Side-chain changes in a nanobody against a bacterial monooxygenase

The starting design is a 112-residue nanobody that sits across helices, a loop and a strand of its target, an antibiotic biosynthesis monooxygenase from Bacteroidota. Every structure here is a computed model, and every binding outcome is a prediction rather than a measurement.

The target sequence: MKKLTIVAKLKAQKGKESETRKALEALIPITLKEEGCLEYRLHVNTDNEGEFMFYENWTSHDLWQKHMNNTHLQDFVAKMDQFVDGDIDLSTWFEG

The starting nanobody: EVQLVESGGGLVQAGGSLRLSCVASGITISKSRMAWYRQPPGNERDWVATIWNDFIYQADSVKGRFTVSRDNAKNTLYLQMNSLEPEDTATYYCWDGKHKIWGQGTLVTVSS

Folding the sequences together gives this model.
């Protein structure tokens, strides 16, 4: 199995930057306890305070997919249309 | 014109099944974050299910009974509804998160 890197970028709806940040931060402690999570770090764009990026590393693609199906992701997805603007740019990478 | 058009709603007996369709025009919905919402009479719009990058998420109230899917060749989102209950009575709406557009809704009525 290859280590998997995830980059997920999203924008908050105007006026929802704080709510969006709070929802993203809530994912961090539980995700860090999940099997295969090596790194799970939230970033804020230096030029756009409403743009966020997760930098993630997982021991395998399968364990990342398990993460994407967990209850905490389910809860986030249930609410995200209320504060996220547009789509989430989600990409997967192997170390070159 | 960019639009989402739901169809397949109607009157059904409890325990029955319906398949809702959401046909997109003017946009391509492949890889979009797409969702179904429903609005029961006199109530707020509730989240039902989401398909996102081929991951599927469902509200607890419909888990195991409803299935969301997407046919990219037909530019269509589906909601298969099985084991329908009177509490499922609502207007069902399609939502495209990428383009931030709603459909007009299709009414589902589940009778005892």
């Amino acid at each position: 199995m290859k280590k998997l890197t995830i980059v997920a970028k999203l924008k908050a709806q105007k006026g929802k930057e704080s709510e969006t940040r709070k929802a993203l931060e809530a994912l961090i402690p539980i995700t860090l306890k999940e099997e295969g999570c090596l790194e799970y770090r939230l970033h804020v764009n230096t030029d756009n305070e409403g743009e966020f990026m997760f930098y993630e590393n997982w021991t395998s693609h399968d364990l990342w997919q398990k993460h994407m199906n967990n209850t905490h992701l389910q809860d986030f997805v249930a609410k995200m249309d209320q504060f996220v603007d547009g789509d989430i740019d989600l990409s997967t990478w192997f170390e070159g | 014109e960019v639009q989402l058009v739901e169809s397949g709603g109607g009157l059904v007996q409890a325990g029955g099944s319906l398949r809702l369709s959401c046909v997109a025009s003017g946009i391509t919905i492949s890889k979009s974050r797409m969702a179904w919402y429903r609005q029961p009479p006199g109530n707020e719009r509730d989240w039902v299910a989401t398909i996102w990058n081929d991951f599927i998420y469902q509200a607890d109230s419909v888990k195991g009974r409803f299935t969301v899917s997407r046919d990219n060749a037909k530019n269509t989102l589906y909601l298969q509804m099985n084991s329908l209950e009177p509490e499922d009575t609502a207007t069902y709406y399609c939502w495209d998160g990428k383009h931030k557009i709603w459909g007009q809704g299709t009414l589902v009525t589940v009778s005892s």

Residues are numbered sequentially along each chain, not by an antibody scheme. The nanobody's second binding loop, CDR2, lays Trp52, Phe55 and Tyr57 over a largely hydrophobic patch around the target's Met68 and Val77. Nearby, the binder's Arg33, Tyr37 and Trp95 converge on the target's Asp81, while lysines from CDR3 meet an acidic target loop running from Asp85 to Asp87. Each mutant is built on the running best, initially this design.

The first mutant puts arginine in place of Lys100, a CDR3 residue that lies against the target's Gly86 and forms a salt bridge with Asp85. Swap it in and the nanobody is predicted to bind much like the running best. Arginine keeps the bridge and adds a hydrogen bond to the target's Gln13, apparently for little gain. Lysine stays.

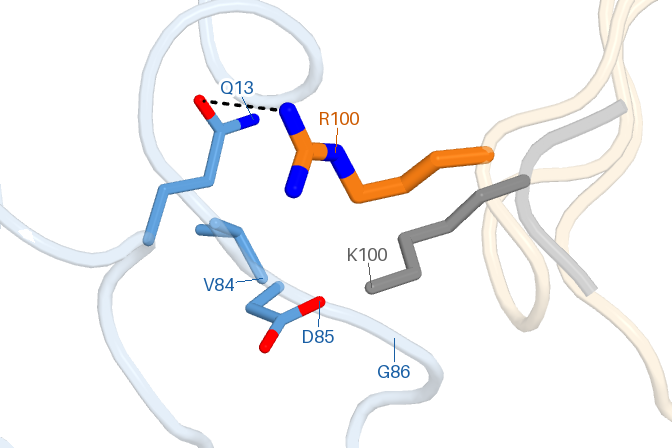
Arginine in place of Lys100 near target Gln13 and Asp85, with the old side chain gray, the new one orange and target residues blue. These views use one predicted model apiece and draw its polar contacts as dashes; some don't hold up in repeat predictions, and the text doesn't count them.

Next comes tyrosine in place of Gln58 in CDR2, whose backbone hydrogen-bonds to the target's Gln74. When this change enters the running best, predicted binding improves. Tyrosine makes the same backbone bond, so the contacts do not explain the gain. Tyr58 is carried forward.

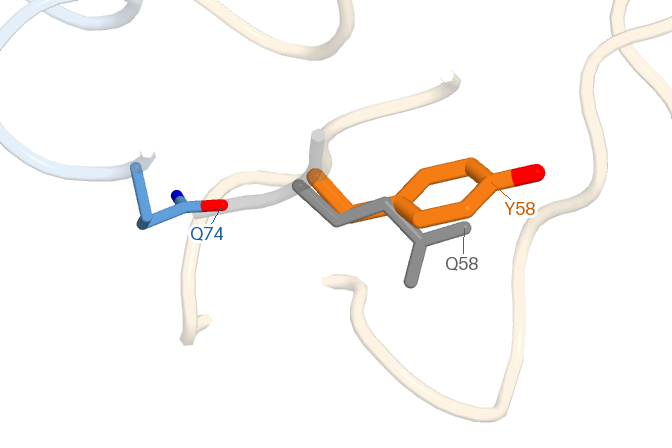
Tyrosine in place of Gln58, beside target Gln74.

One position earlier, leucine goes in place of Tyr57, which hydrogen-bonds to the backbone of the target's Met68 and rests against Gln74 and Val77. The computed verdict is greatly reduced binding. No reliable binding arrangement emerges, perhaps because leucine has neither the ring nor the hydroxyl of tyrosine. The change is dropped.

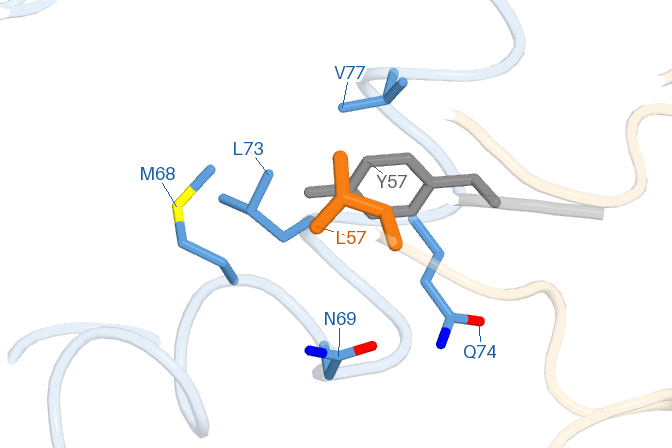
Leucine in place of Tyr57, with target Met68, Gln74 and Val77.

Another mutant has tryptophan in place of Tyr57, offering a larger ring where tyrosine meets the target's Met68, Gln74 and Val77. This sharply weakens predicted affinity, and the binder's placement becomes uncertain. Aromatic character alone seems insufficient: tryptophan has a different shape and holds its hydrogen-bond donor elsewhere. Tyrosine stays.

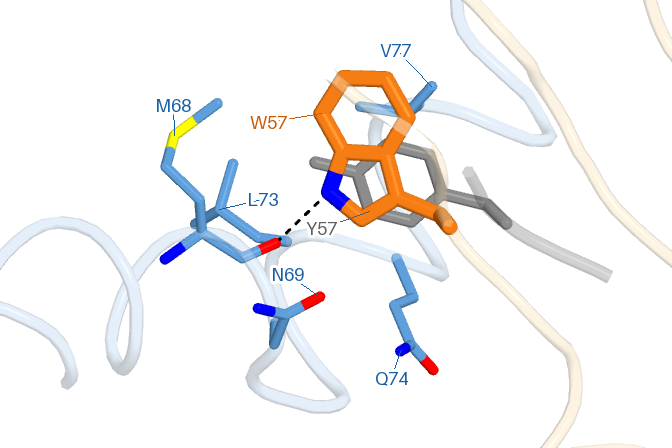
Tryptophan in place of Tyr57, with target Met68, Gln74 and Val77.

In CDR3, aspartate goes in place of Gly97, which only grazes the target's Gly86 and Asp87. Relative to the running best, modelled affinity falls steeply, and the change is discarded. There is no dependable complex to inspect, but a new negative charge beside an acidic loop is plausibly repelled.

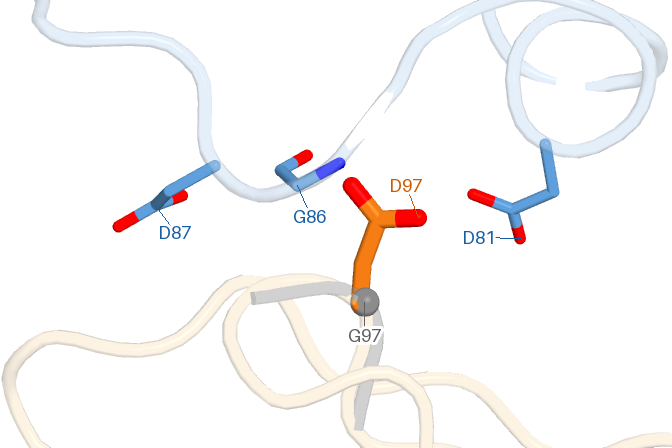
Aspartate in place of Gly97, laid onto the earlier design's pose near target Asp81, Gly86 and Asp87.

Back in CDR2, leucine takes the place of Phe55, whose ring lies against the target's helical residues Trp64, Gln65 and Met68. The prediction is a severe impairment. Leucine reaches only Met68, suggesting that it takes a broad ring to cover this stretch of helix. Phenylalanine is retained.

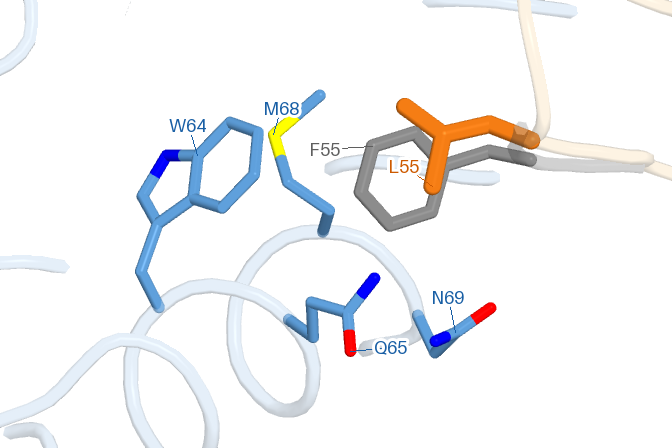
Leucine in place of Phe55, with target Trp64, Gln65 and Met68.

A double mutant puts histidine in place of Thr50, which touches the target's Val77, and leucine in place of Asn53, which brushes its Leu90. Swap in both and the nanobody is expected to be a far weaker binder.

His50 keeps the Val77 contact and hydrogen-bonds to the target's Asp81, Leu53 settles against Leu90, and the binder's Arg33 gains a salt bridge to Asp87. However, the binder's Trp52 loses Val77 and its Trp95 loses the bond to Asp81. Histidine may be crowding its neighbors, though the effects of the two changes cannot be separated. Neither is kept.

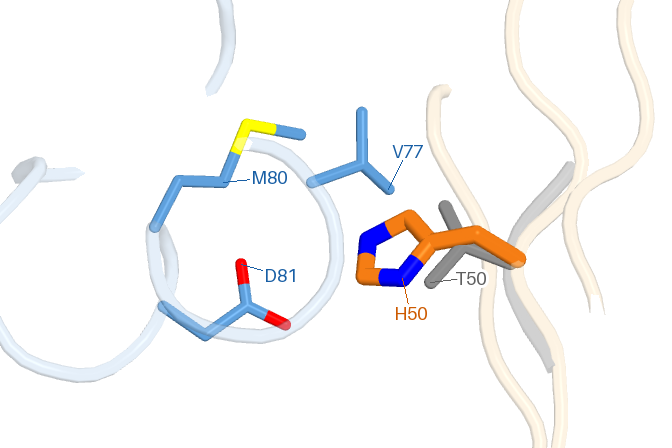
Histidine in place of Thr50, with target Val77, Met80 and Asp81.

Valine in place of Tyr57 puts a short, branched side chain where the ring meets the target's Met68, Gln74 and Val77. When it is introduced, predicted binding is greatly weakened. The model finds no convincing fit, probably because valine can neither span that surface nor supply the hydrogen bond. The running best stands.

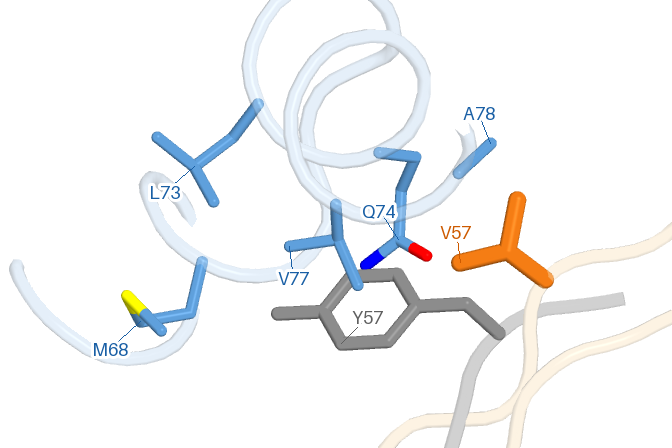
Valine in place of Tyr57, with target Met68, Gln74 and Val77.

The next mutant combines aspartate in place of Tyr57, on that same patch, with valine in place of Lys100, the salt-bridge partner of the target's Asp85. The computed verdict is far poorer binding, with no trustworthy placement. A charge against hydrophobic surface and the removal of a salt bridge could both hurt, although losing Tyr57 may be enough by itself. Both changes are dropped.

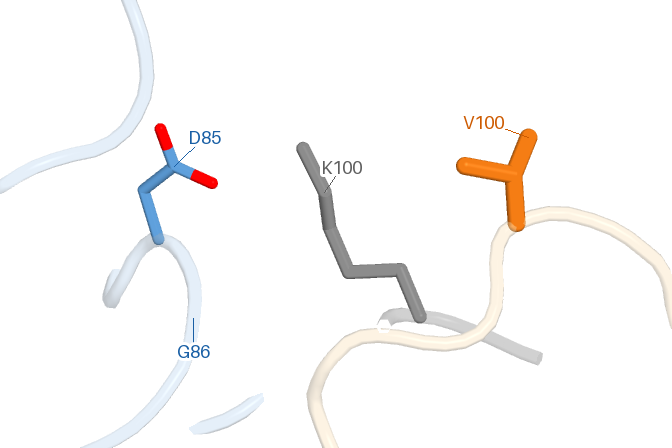
Valine in place of Lys100, laid onto the earlier design's pose beside target Asp85 and Gly86.

Arginine in place of Tyr57 is then paired with tyrosine in place of Ala59. The original tyrosine leans on the target's Gln74 and Val77 and bonds to Met68, while the alanine scarcely reaches Gln74. The pair greatly weakens predicted affinity and is set aside. The complex is too uncertain to read, but a tyrosine two positions along does not appear to make up for the one removed.

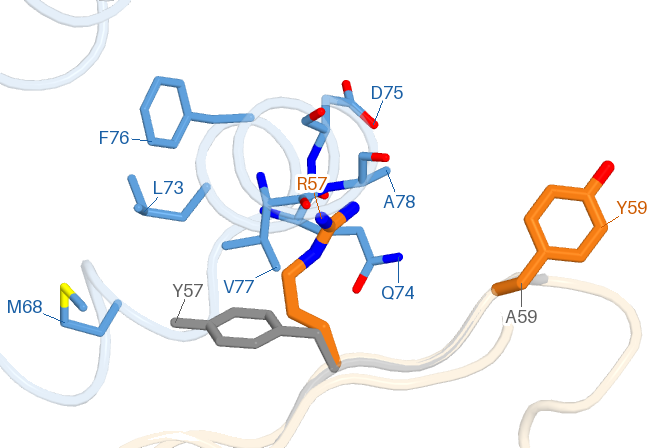
Arginine in place of Tyr57 and tyrosine in place of Ala59, laid onto the earlier design's pose near target Met68, Gln74 and Val77.

Another pairing puts valine in place of Thr50, next to the target's Val77, and tyrosine in place of Lys98, which lies along its Asp87. Computed affinity drops far below that of the running best, and no clear binding mode remains. Valine removes a hydroxyl and tyrosine removes a positive charge near the acidic loop, so either or both could be responsible. Neither goes forward.

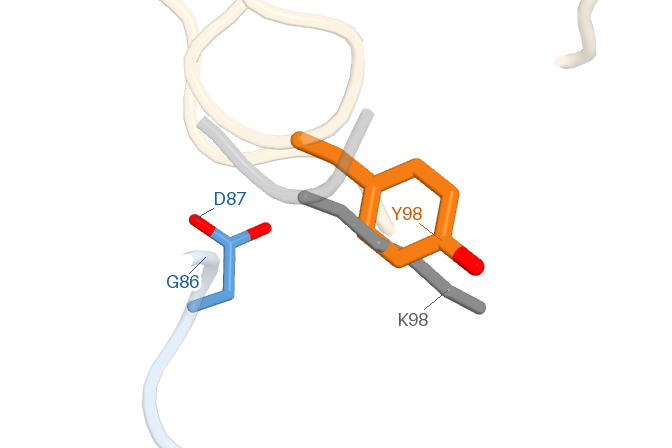
Tyrosine in place of Lys98, with target Gly86 and Asp87.

In CDR1, serine goes in place of Arg33, which touches the target's Met80, forms a salt bridge with Asp81 and hydrogen-bonds to the Gly86 backbone. The prediction points to impaired binding. Ser33 contacts the target's Asp87 instead, and both it and the binder's Gly97 make backbone hydrogen bonds to that residue. These apparently cannot repay the loss of arginine's reach and charge, so Arg33 stays.

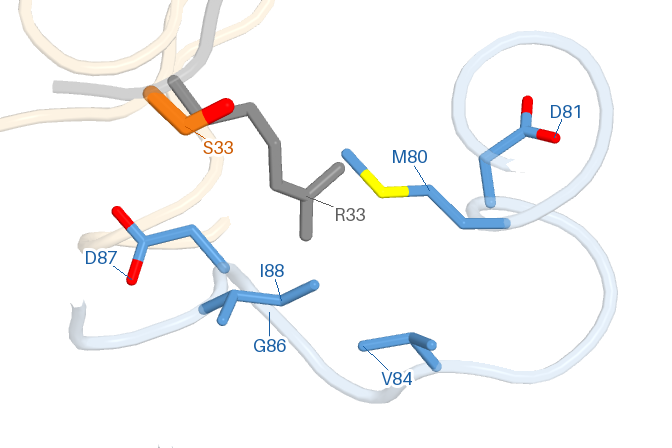
Serine in place of Arg33, with target Met80, Asp81, Gly86 and Asp87.

Tyrosine in place of Trp52 alters a CDR2 residue that, in the running best, nestles among the target's Met68, Val77, Met80, Ile88 and Leu90. Make this swap and the binder ends up much weaker in the prediction. Tyrosine still touches Ile88 and Leu90 and hydrogen-bonds to their backbones, and the binder's Arg33 gains a backbone bond to Asp87. But contact with the helical residues is gone, and that hydrophobic coverage probably matters more. Tryptophan remains.

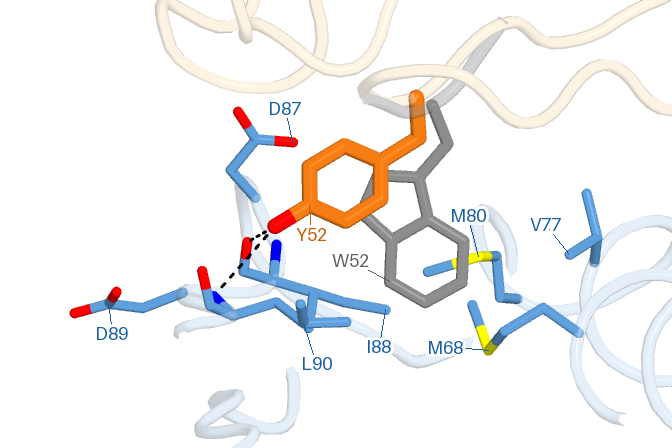
Tyrosine in place of Trp52, with target Met68, Val77, Met80, Ile88 and Leu90.

In CDR3, phenylalanine goes in place of Trp95, which touches and hydrogen-bonds to the target's Asp81. With this change in the running best, predicted binding is essentially unchanged. Phenylalanine still touches Asp81 without the bond, and the binder's Trp52 slips off Val77. The bond may be dispensable because the binder's Arg33 and Tyr37 also engage Asp81. Trp95 is kept.

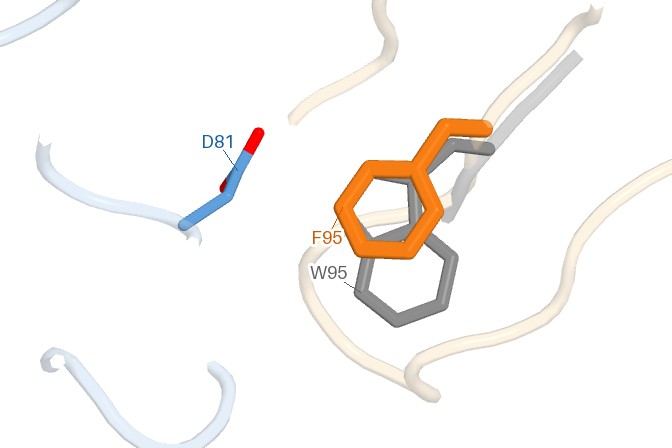
Phenylalanine in place of Trp95, beside target Asp81.

Alanine in place of Gly97 adds a methyl group where the binder skims the target's Gly86 and Asp87. The computed verdict is improved binding. Alanine itself makes only glancing contact, but the binder's Arg33 gains a salt bridge and a backbone hydrogen bond to Asp87. Alanine may steady CDR3 without the charge and bulk that aspartate brings here. Ala97 joins the running best.

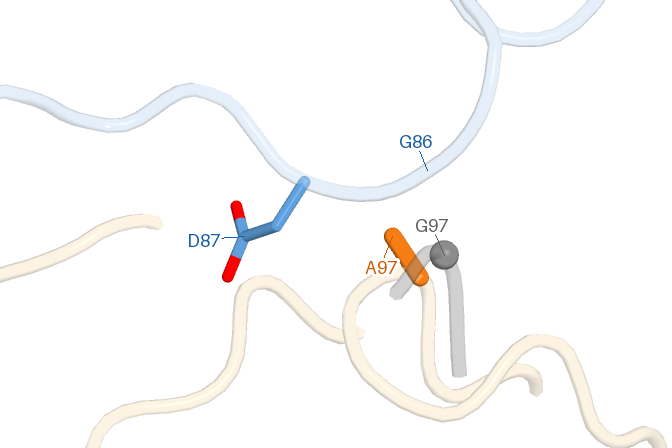
Alanine in place of Gly97, with target Gly86 and Asp87.

In CDR2, arginine in place of Asn53 comes together with glutamate in place of Asp54. The asparagine hardly meets the target's Leu90, and the aspartate has no steady partner on the target. The pair improves predicted affinity and is carried forward. Arg53 lies against Leu90 and hydrogen-bonds to its backbone, and Glu54 bonds to the target's Gln65, although the binder's Trp52 loses touch with Met80. Longer side chains seem to bridge gaps here, but neither change can take the credit alone.

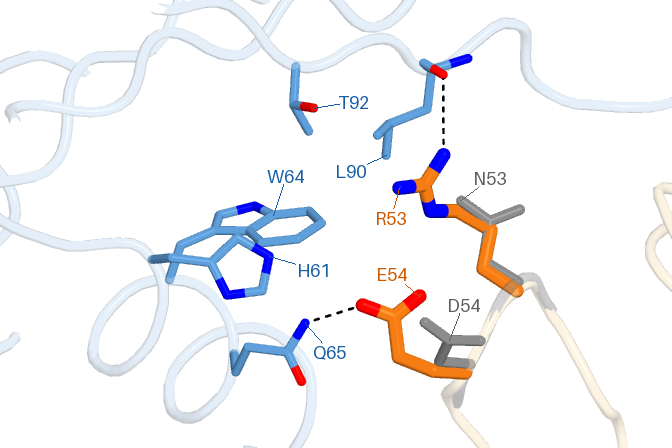
Arginine in place of Asn53 and glutamate in place of Asp54, with target Trp64, Gln65, Leu90 and Thr92.

The best design overall carries Arg53, Glu54, Tyr58 and Ala97. It is predicted to bind far better than the starting nanobody, and its interface is modelled with confidence.

Its sequence: EVQLVESGGGLVQAGGSLRLSCVASGITISKSRMAWYRQPPGNERDWVATIWREFIYYADSVKGRFTVSRDNAKNTLYLQMNSLEPEDTATYYCWDAKHKIWGQGTLVTVSS

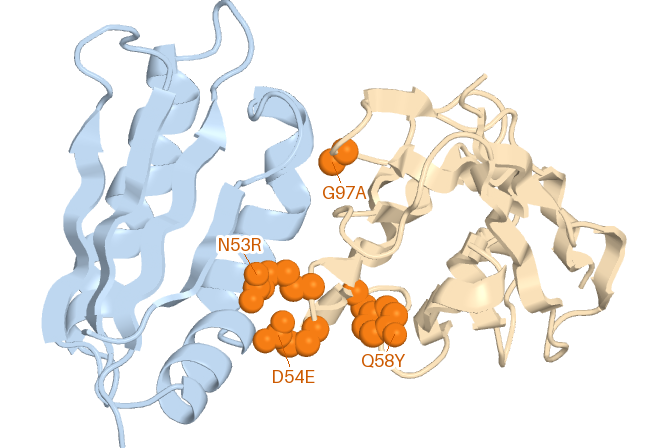
The whole final complex, with the target pale blue, the binder pale orange and the side chains that differ from the start as orange spheres.

Against this target, the predictions favor a specific aromatic core in CDR2. The binder's Trp52 spans the hydrophobic surface from the target's Met68 and Val77 to Ile88 and Leu90, Phe55 covers the helix around Trp64, and Tyr57 combines ring contact with a hydrogen bond to the Met68 backbone. Every replacement tried at these positions fares far worse, even when it is another aromatic.

On the acidic side, the predictions favor arginine at binder position 33, pairing with the target's Asp81 and Asp87, and a small, neutral alanine at binder position 97. There is more freedom at position 100, which accepts lysine or arginine, and at 95, which accepts tryptophan or phenylalanine. Around the core, they favor tyrosine at 58 and the long, charged pair of Arg53 and Glu54. The things to avoid are negative charge beside the target's acidic loop and new hydrogen bonds bought at the expense of the core's hydrophobic coverage.